# Mutations in a nanobody designed against ribonuclease VapC19

The target was ribonuclease VapC19 from the Terrabacteria group: MKLIDTTIAVDHLRGEPAAAVLLAELINNGEEIAASELVRFELLAGVRESELAALEAFFSAVVWTLVTEDIARIGGRLARRYRSSHRGIDDVDYLIAATAIVVDADLLTTNVRHFPMFPDLQPPY

The starting nanobody, numbered sequentially along its chain, was: ELQLVESGGGLVQAGGSLTVSCAASGRISDYLYLGWSRQAPGKERELVAVINRDGNTHYADTVKGRFTISRDNAKNTLYLQMNSLKPEDTAMYYCAAMPPGFLGPDYWGQGTQVTVSG

All structures and binding effects described here were computed, not measured.

1. The first mutant carried N52L, T57M and G101W. In the starting design, the initial reference, N52 hydrogen-bonded to the backbone of target G15 and lay against target P17, which T57 only grazed. G101 shared a backbone hydrogen bond with target F58. The mutant complex was predicted to be looser than the reference. It could not be modelled reliably, so contacts did not explain the loss.

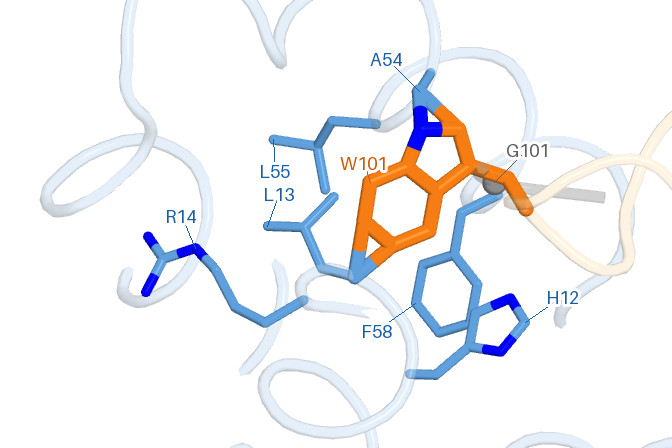
G101W near target H12, A54 and F58, with the old side chain gray, the new one orange and target residues blue. Each close-up shows one of several predicted models, with close polar atoms joined by dashes; the discussion ignores those that don't recur across predictions.

2. F102L and L103G changed the binder's CDR3 loop. F102 had touched target A57 and hydrogen-bonded through its backbone to target H12, while L103 met target I27, F58 and A61. With both introduced, predicted affinity held steady, and the reference stayed. G103 made no lasting contact and binder Y33 stopped packing against target H12, but L102 reached target H12, L23, F58 and A61. One leucine probably stood in for the other on this largely hydrophobic patch.

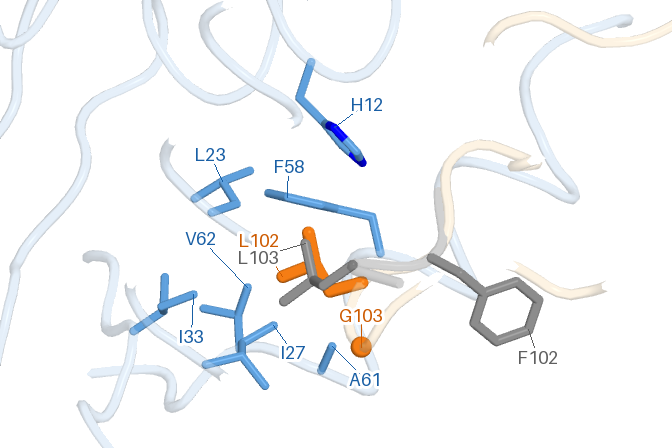
F102L and L103G beside target H12, L23, I27, F58 and A61.

3. V50Y and G101L replaced a valine resting on target P17 and V21 and the glycine bonded to target F58. The predicted outcome was a loss of binding. No dependable structure emerged, though either larger side chain may have crowded the interface.

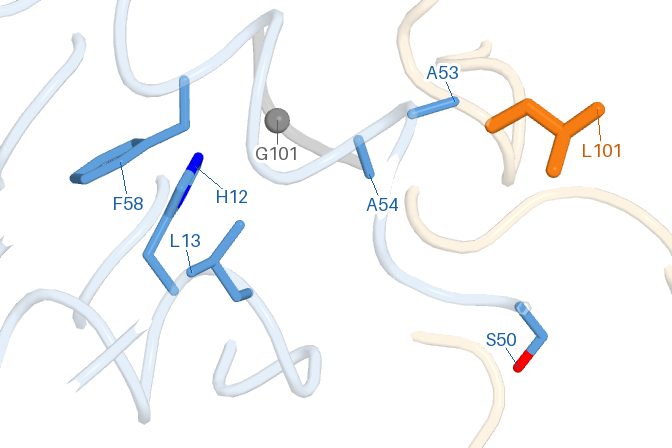
G101L, laid onto the reference pose, near target H12, A54 and F58.

4. L103I alone altered the leucine lying against target I27, F58 and A61. Binding rose sharply, per the model, and this mutant became the reference. I103 kept target F58 and A61 and exchanged I27 for target L23 and I33. Branching nearer the backbone may have fitted the same hydrophobic bulk more snugly into the patch, at least with these loop neighbours.

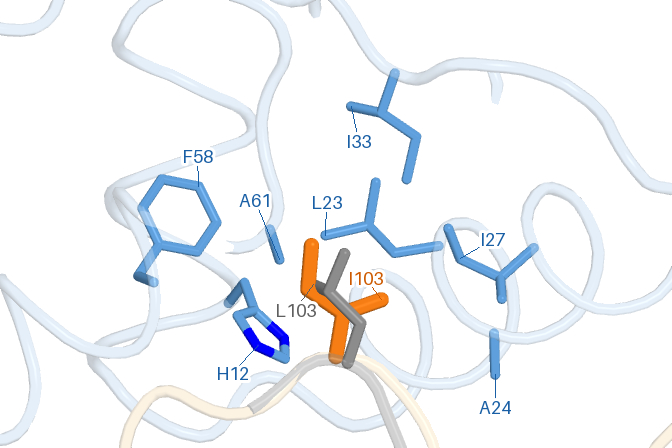
L103I among target L23, I27, I33, F58 and A61.

5. F102P, I103L and G104L came together. F102 had bonded through its backbone to target H12, I103 had touched target L23, I33, F58 and A61, and G104 had only brushed target A24. The computed consequence was strengthened binding, and all three were carried forward. P102 kept the bond, L103 met target H12, I27, I33, F58 and A61, and L104 covered target A24 and I27, although binder Y33 lost target P17. The added nonpolar contact at 104 plausibly helped, but its effect was not isolated.

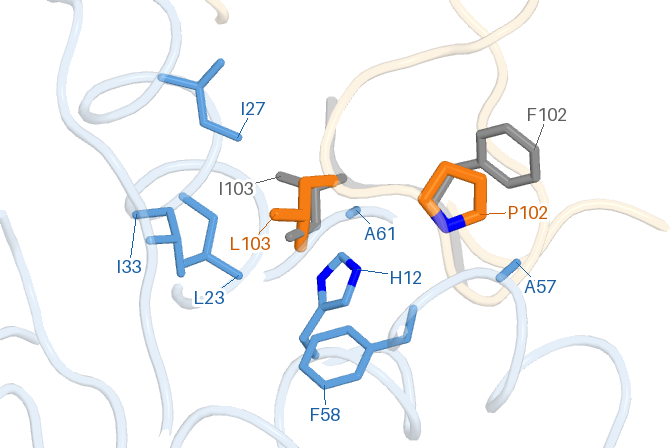
I103L and F102P with target H12, I27, I33, A57 and F58.

6. M98V and L104I changed a methionine that skimmed target H12 and the leucine on target A24 and I27. The resulting complex was predicted to be looser than the reference. V98 had no stable partner and I104 retained only target I27, while binder P102 gained target A57. Reduced coverage of the target helix or the shorter side chain at 98 could have been responsible.

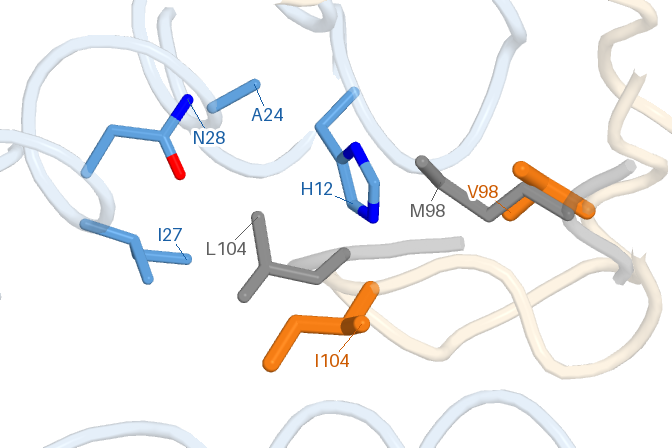
L104I and M98V near target H12, A24, I27 and N28.

7. L32I, M98I and G101N were combined. L32 had rested on target G15, M98 had lightly touched target H12, and the G101 backbone in this reference hydrogen-bonded to that histidine. With these introduced, predicted affinity fell steeply. The binder could not be placed with confidence, leaving the cause open. Glycine allows backbone shapes that most residues resist, so its removal was one suspect.

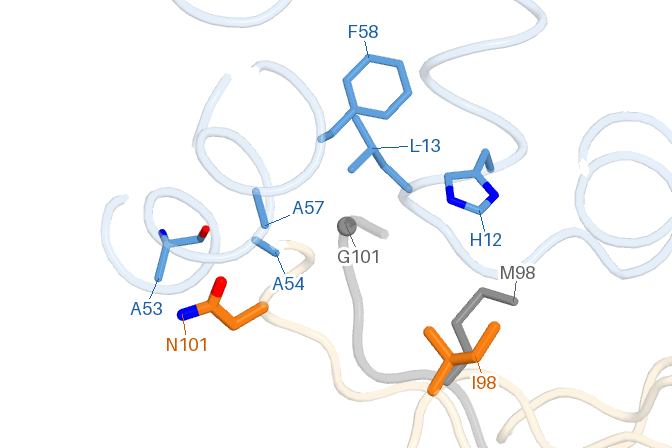
G101N and M98I, laid onto the reference pose, near target H12, A54, A57 and F58.

8. L32M, N56M and G101V replaced residues touching target G15, P17 and H12, respectively. The modelled outcome was a large loss of binding. Both methionines kept the old contacts, but V101 leaned on target A57, and the backbones at 101 and 102 no longer bonded to target H12. Binder L47 also lost target A24. Valine probably distorted the loop, although the methionines may have contributed to the loss.

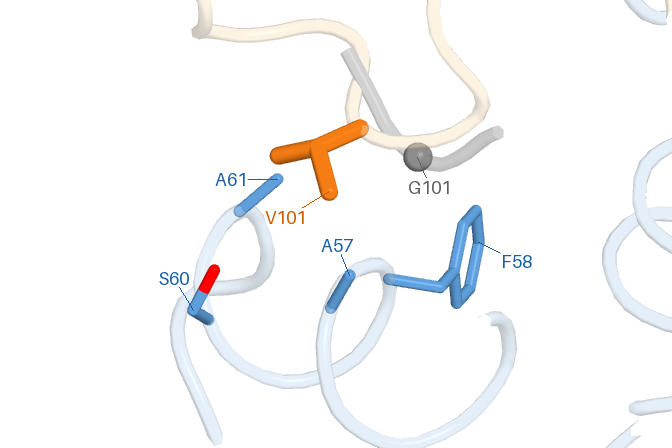
G101V near target A57, F58, S60 and A61, with the reference binder laid onto the new pose.

9. L103F put an aromatic ring where leucine had contacted target H12, I27, I33, F58 and A61. Binding dropped, according to the model. F103 kept all those partners and added target L23 and V62, so the contacts alone did not explain the result. The rigid ring may have fitted less comfortably than a smaller aliphatic side chain.

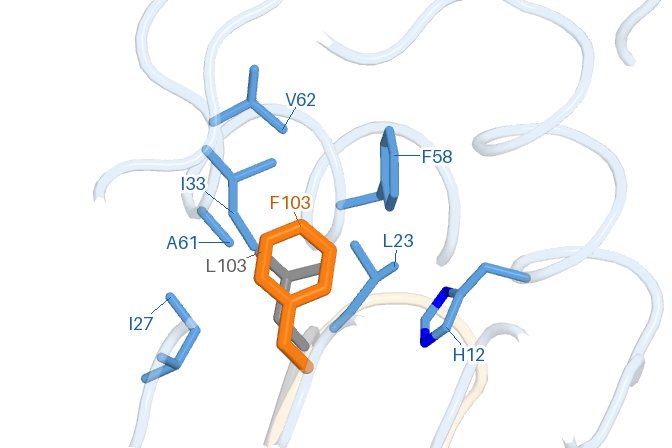
L103F among target H12, L23, I27, I33, F58, A61 and V62.

10. N56S, L104G and P105F followed. N56 had touched target P17, L104 had covered target A24 and I27, and P105 had no regular partner. The predicted consequence was weakened binding. S56 kept its contact, G104 made none, and F105 reached target A24 as binder L47 left it. Binder Y33 and L103 gained target P17 and L23, respectively. These gains perhaps failed to make up for the missing leucine and a more flexible loop.

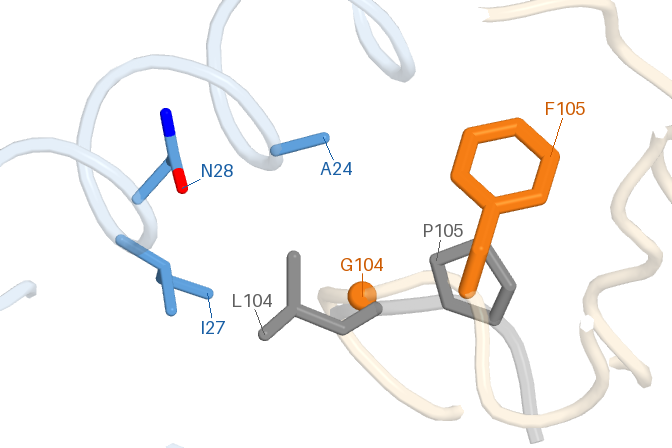
L104G and P105F beside target A24, I27 and N28.

11. R53S, L103I and P105F were made together. Of the old residues, only L103 consistently engaged the target, at H12, I27, I33, F58 and A61. The complex was predicted to be tighter, and this mutant became the reference. I103 traded target I33 for L23, while S53 and F105 formed no persistent contacts. Binder Y33 gained target P17 and binder P102 gained target A57, but binder L47 and L104 lost target A24. The interface may have settled differently, with no single mutation clearly responsible.

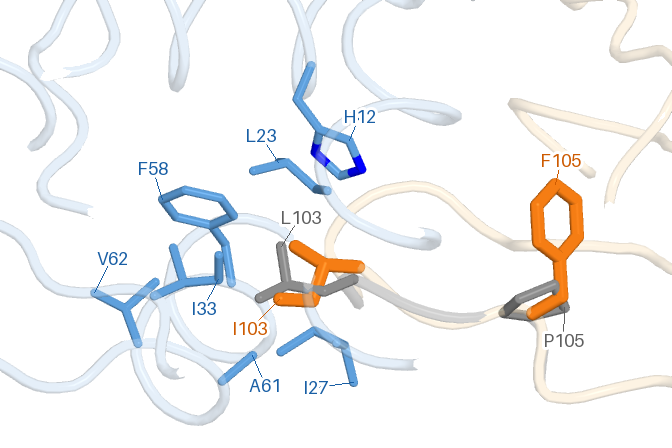
L103I and P105F with target H12, L23, I27, F58 and A61.

12. L32E, Y33H and M98Y came next. L32 had touched target G15, and M98 target H12. Y33 had hydrogen-bonded to the backbone of target H12 and E16 while lying across those residues and target G15, P17 and A20. With the three introduced, computed affinity fell greatly. No trustworthy pose was available to explain this, although histidine may have been too short to reproduce the tyrosine's bonds.

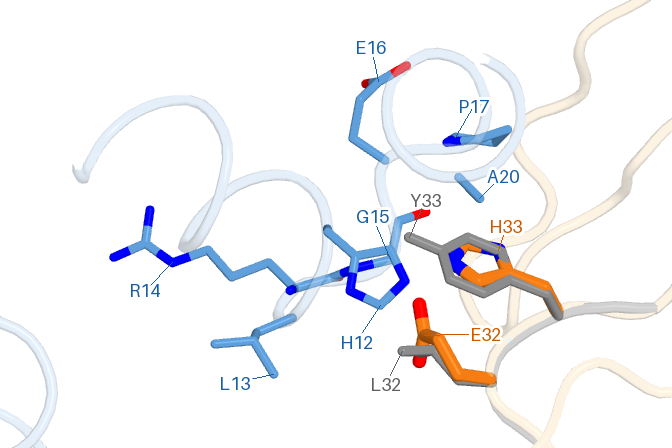
Y33H and L32E, laid onto the reference pose, near target H12, G15, E16, P17 and A20.

13. P102L and I103L altered adjacent loop residues. P102 had touched target A57 and bonded through its backbone to target H12, while I103 met target H12, L23, I27, F58 and A61. The predicted outcome was a gain in binding, and both entered the reference. L102 preserved the proline's contacts, and L103 swapped target L23 for I33. Binder G101 regained its backbone bond with target F58, binder Y33 bonded to the backbone of target G15, and binder L104 recovered target A24, though binder Y33 and V50 lost target P17. Releasing the proline's constraint may have improved backbone alignment.

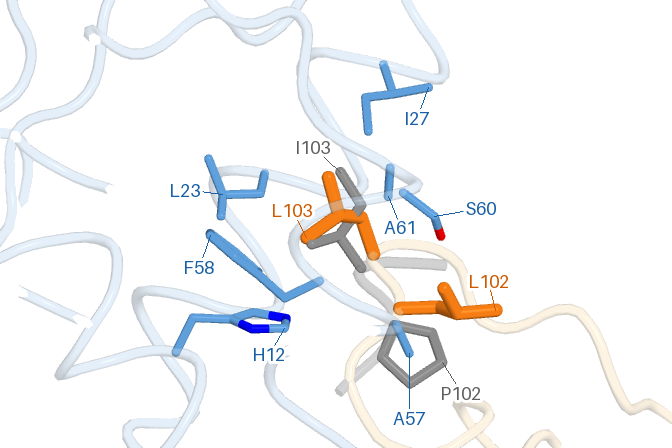
I103L and P102L with target H12, L23, I27, A57, F58 and A61.

14. Y33P, V50L and G101P replaced the tyrosine bonded to the backbone of target H12, G15 and E16, the valine on target V21, and the glycine bonded to target F58. Binding dropped sharply, per the model. The complex's geometry was too uncertain to assign contacts. Proline lacks both tyrosine's hydroxyl and glycine's backbone NH and flexibility, so hydrogen bonding could have suffered at both sites.

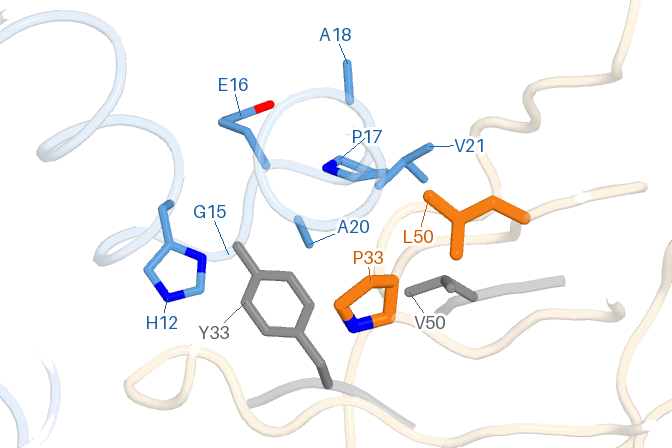
Y33P and V50L near target H12, G15, E16, P17 and V21.

15. Y33L, G101A and L103V changed the same tyrosine and glycine, plus the leucine touching target H12, I27, I33, F58 and A61. The computed consequence was greatly weakened binding. Without a reliable structure, the cause remained unclear. Leucine's side chain cannot hydrogen-bond, and valine may have reached less far into the hydrophobic patch.

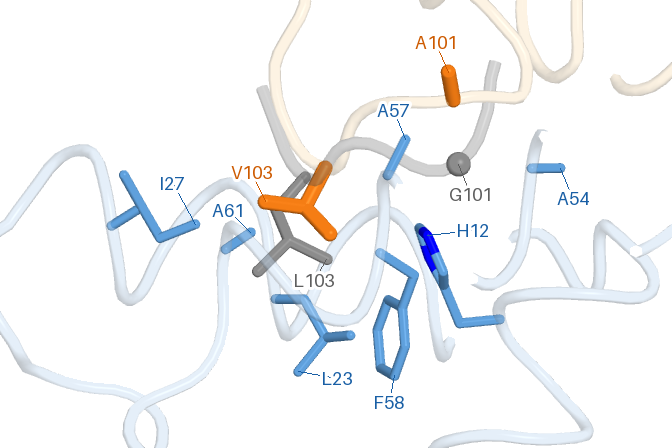
L103V and G101A near target H12, I27, A57, F58 and A61.

16. Y33P, L104V and F105L were combined. Y33 had lain against target H12, G15, E16 and A20, L104 against target A24 and I27, and F105 against target A24. The complex was predicted to be far looser than the reference. P33 touched only target G15, while V104 and L105 held no lasting contacts. The binder shifted: its L32 and N52 stopped packing against target G15, and its R45, L47 and V50 gained target N28, A24 and P17, respectively. Shrinking side chains in both CDR1 and CDR3 probably removed anchors that held the original orientation.

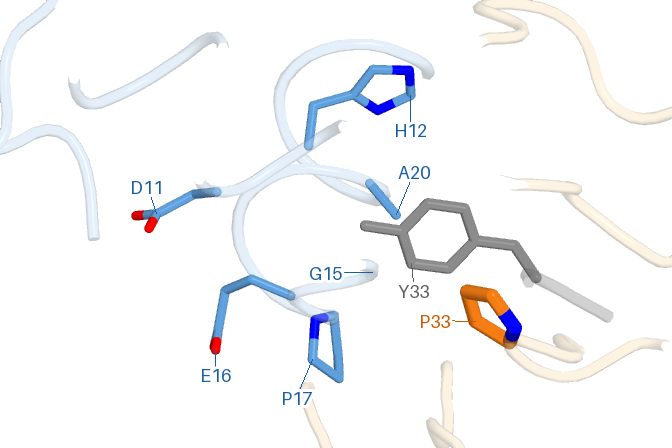
Y33P beside target D11, H12, G15, E16, P17 and A20.

The best design overall was mutant 13, predicted to bind far better than the start and differing from it by R53S, F102L, G104L and P105F: ELQLVESGGGLVQAGGSLTVSCAASGRISDYLYLGWSRQAPGKERELVAVINSDGNTHYADTVKGRFTISRDNAKNTLYLQMNSLKPEDTAMYYCAAMPPGLLLFDYWGQGTQVTVSG

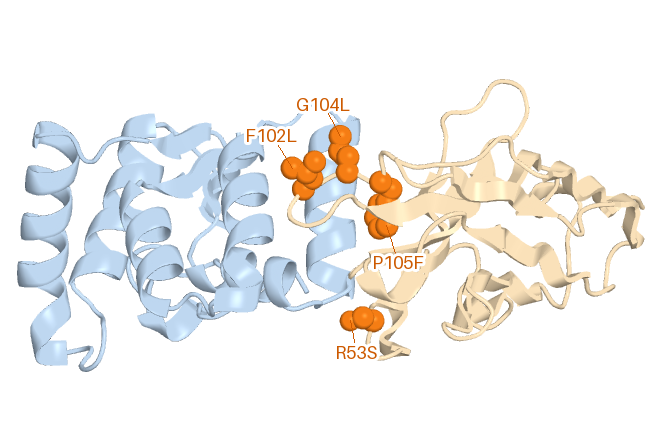
The final complex, with the target pale blue, the binder pale orange and side chains that differ from the start as orange spheres.

Against this target, the predictions favored a binder that combined hydrogen bonds to exposed backbone with aliphatic packing. Binder Y33 supplied a ring and hydroxyl suited to target H12, G15 and E16, while G101 let CDR3 approach the backbone of target F58. Every mutant replacing either fared worse, though always alongside other mutations. Binder L32, L47, V50, N52, N56 and H58 supported the stretch from target G15 to V21.

At binder position 103, the predictions favored leucine or isoleucine for the hydrophobic patch around target F58 and A61. Isoleucine won the only isolated comparison, but leucine served well with other loop neighbours. Position 102 was more tolerant, since phenylalanine, proline and leucine could each maintain the backbone bond to target H12. Leucine at 104 suited target A24 and I27, while the separate contributions of binder S53 and F105 remained unresolved. The predictions argued against replacing binder Y33, adding a side chain at 101, placing phenylalanine at 103, or giving up leucine at 104.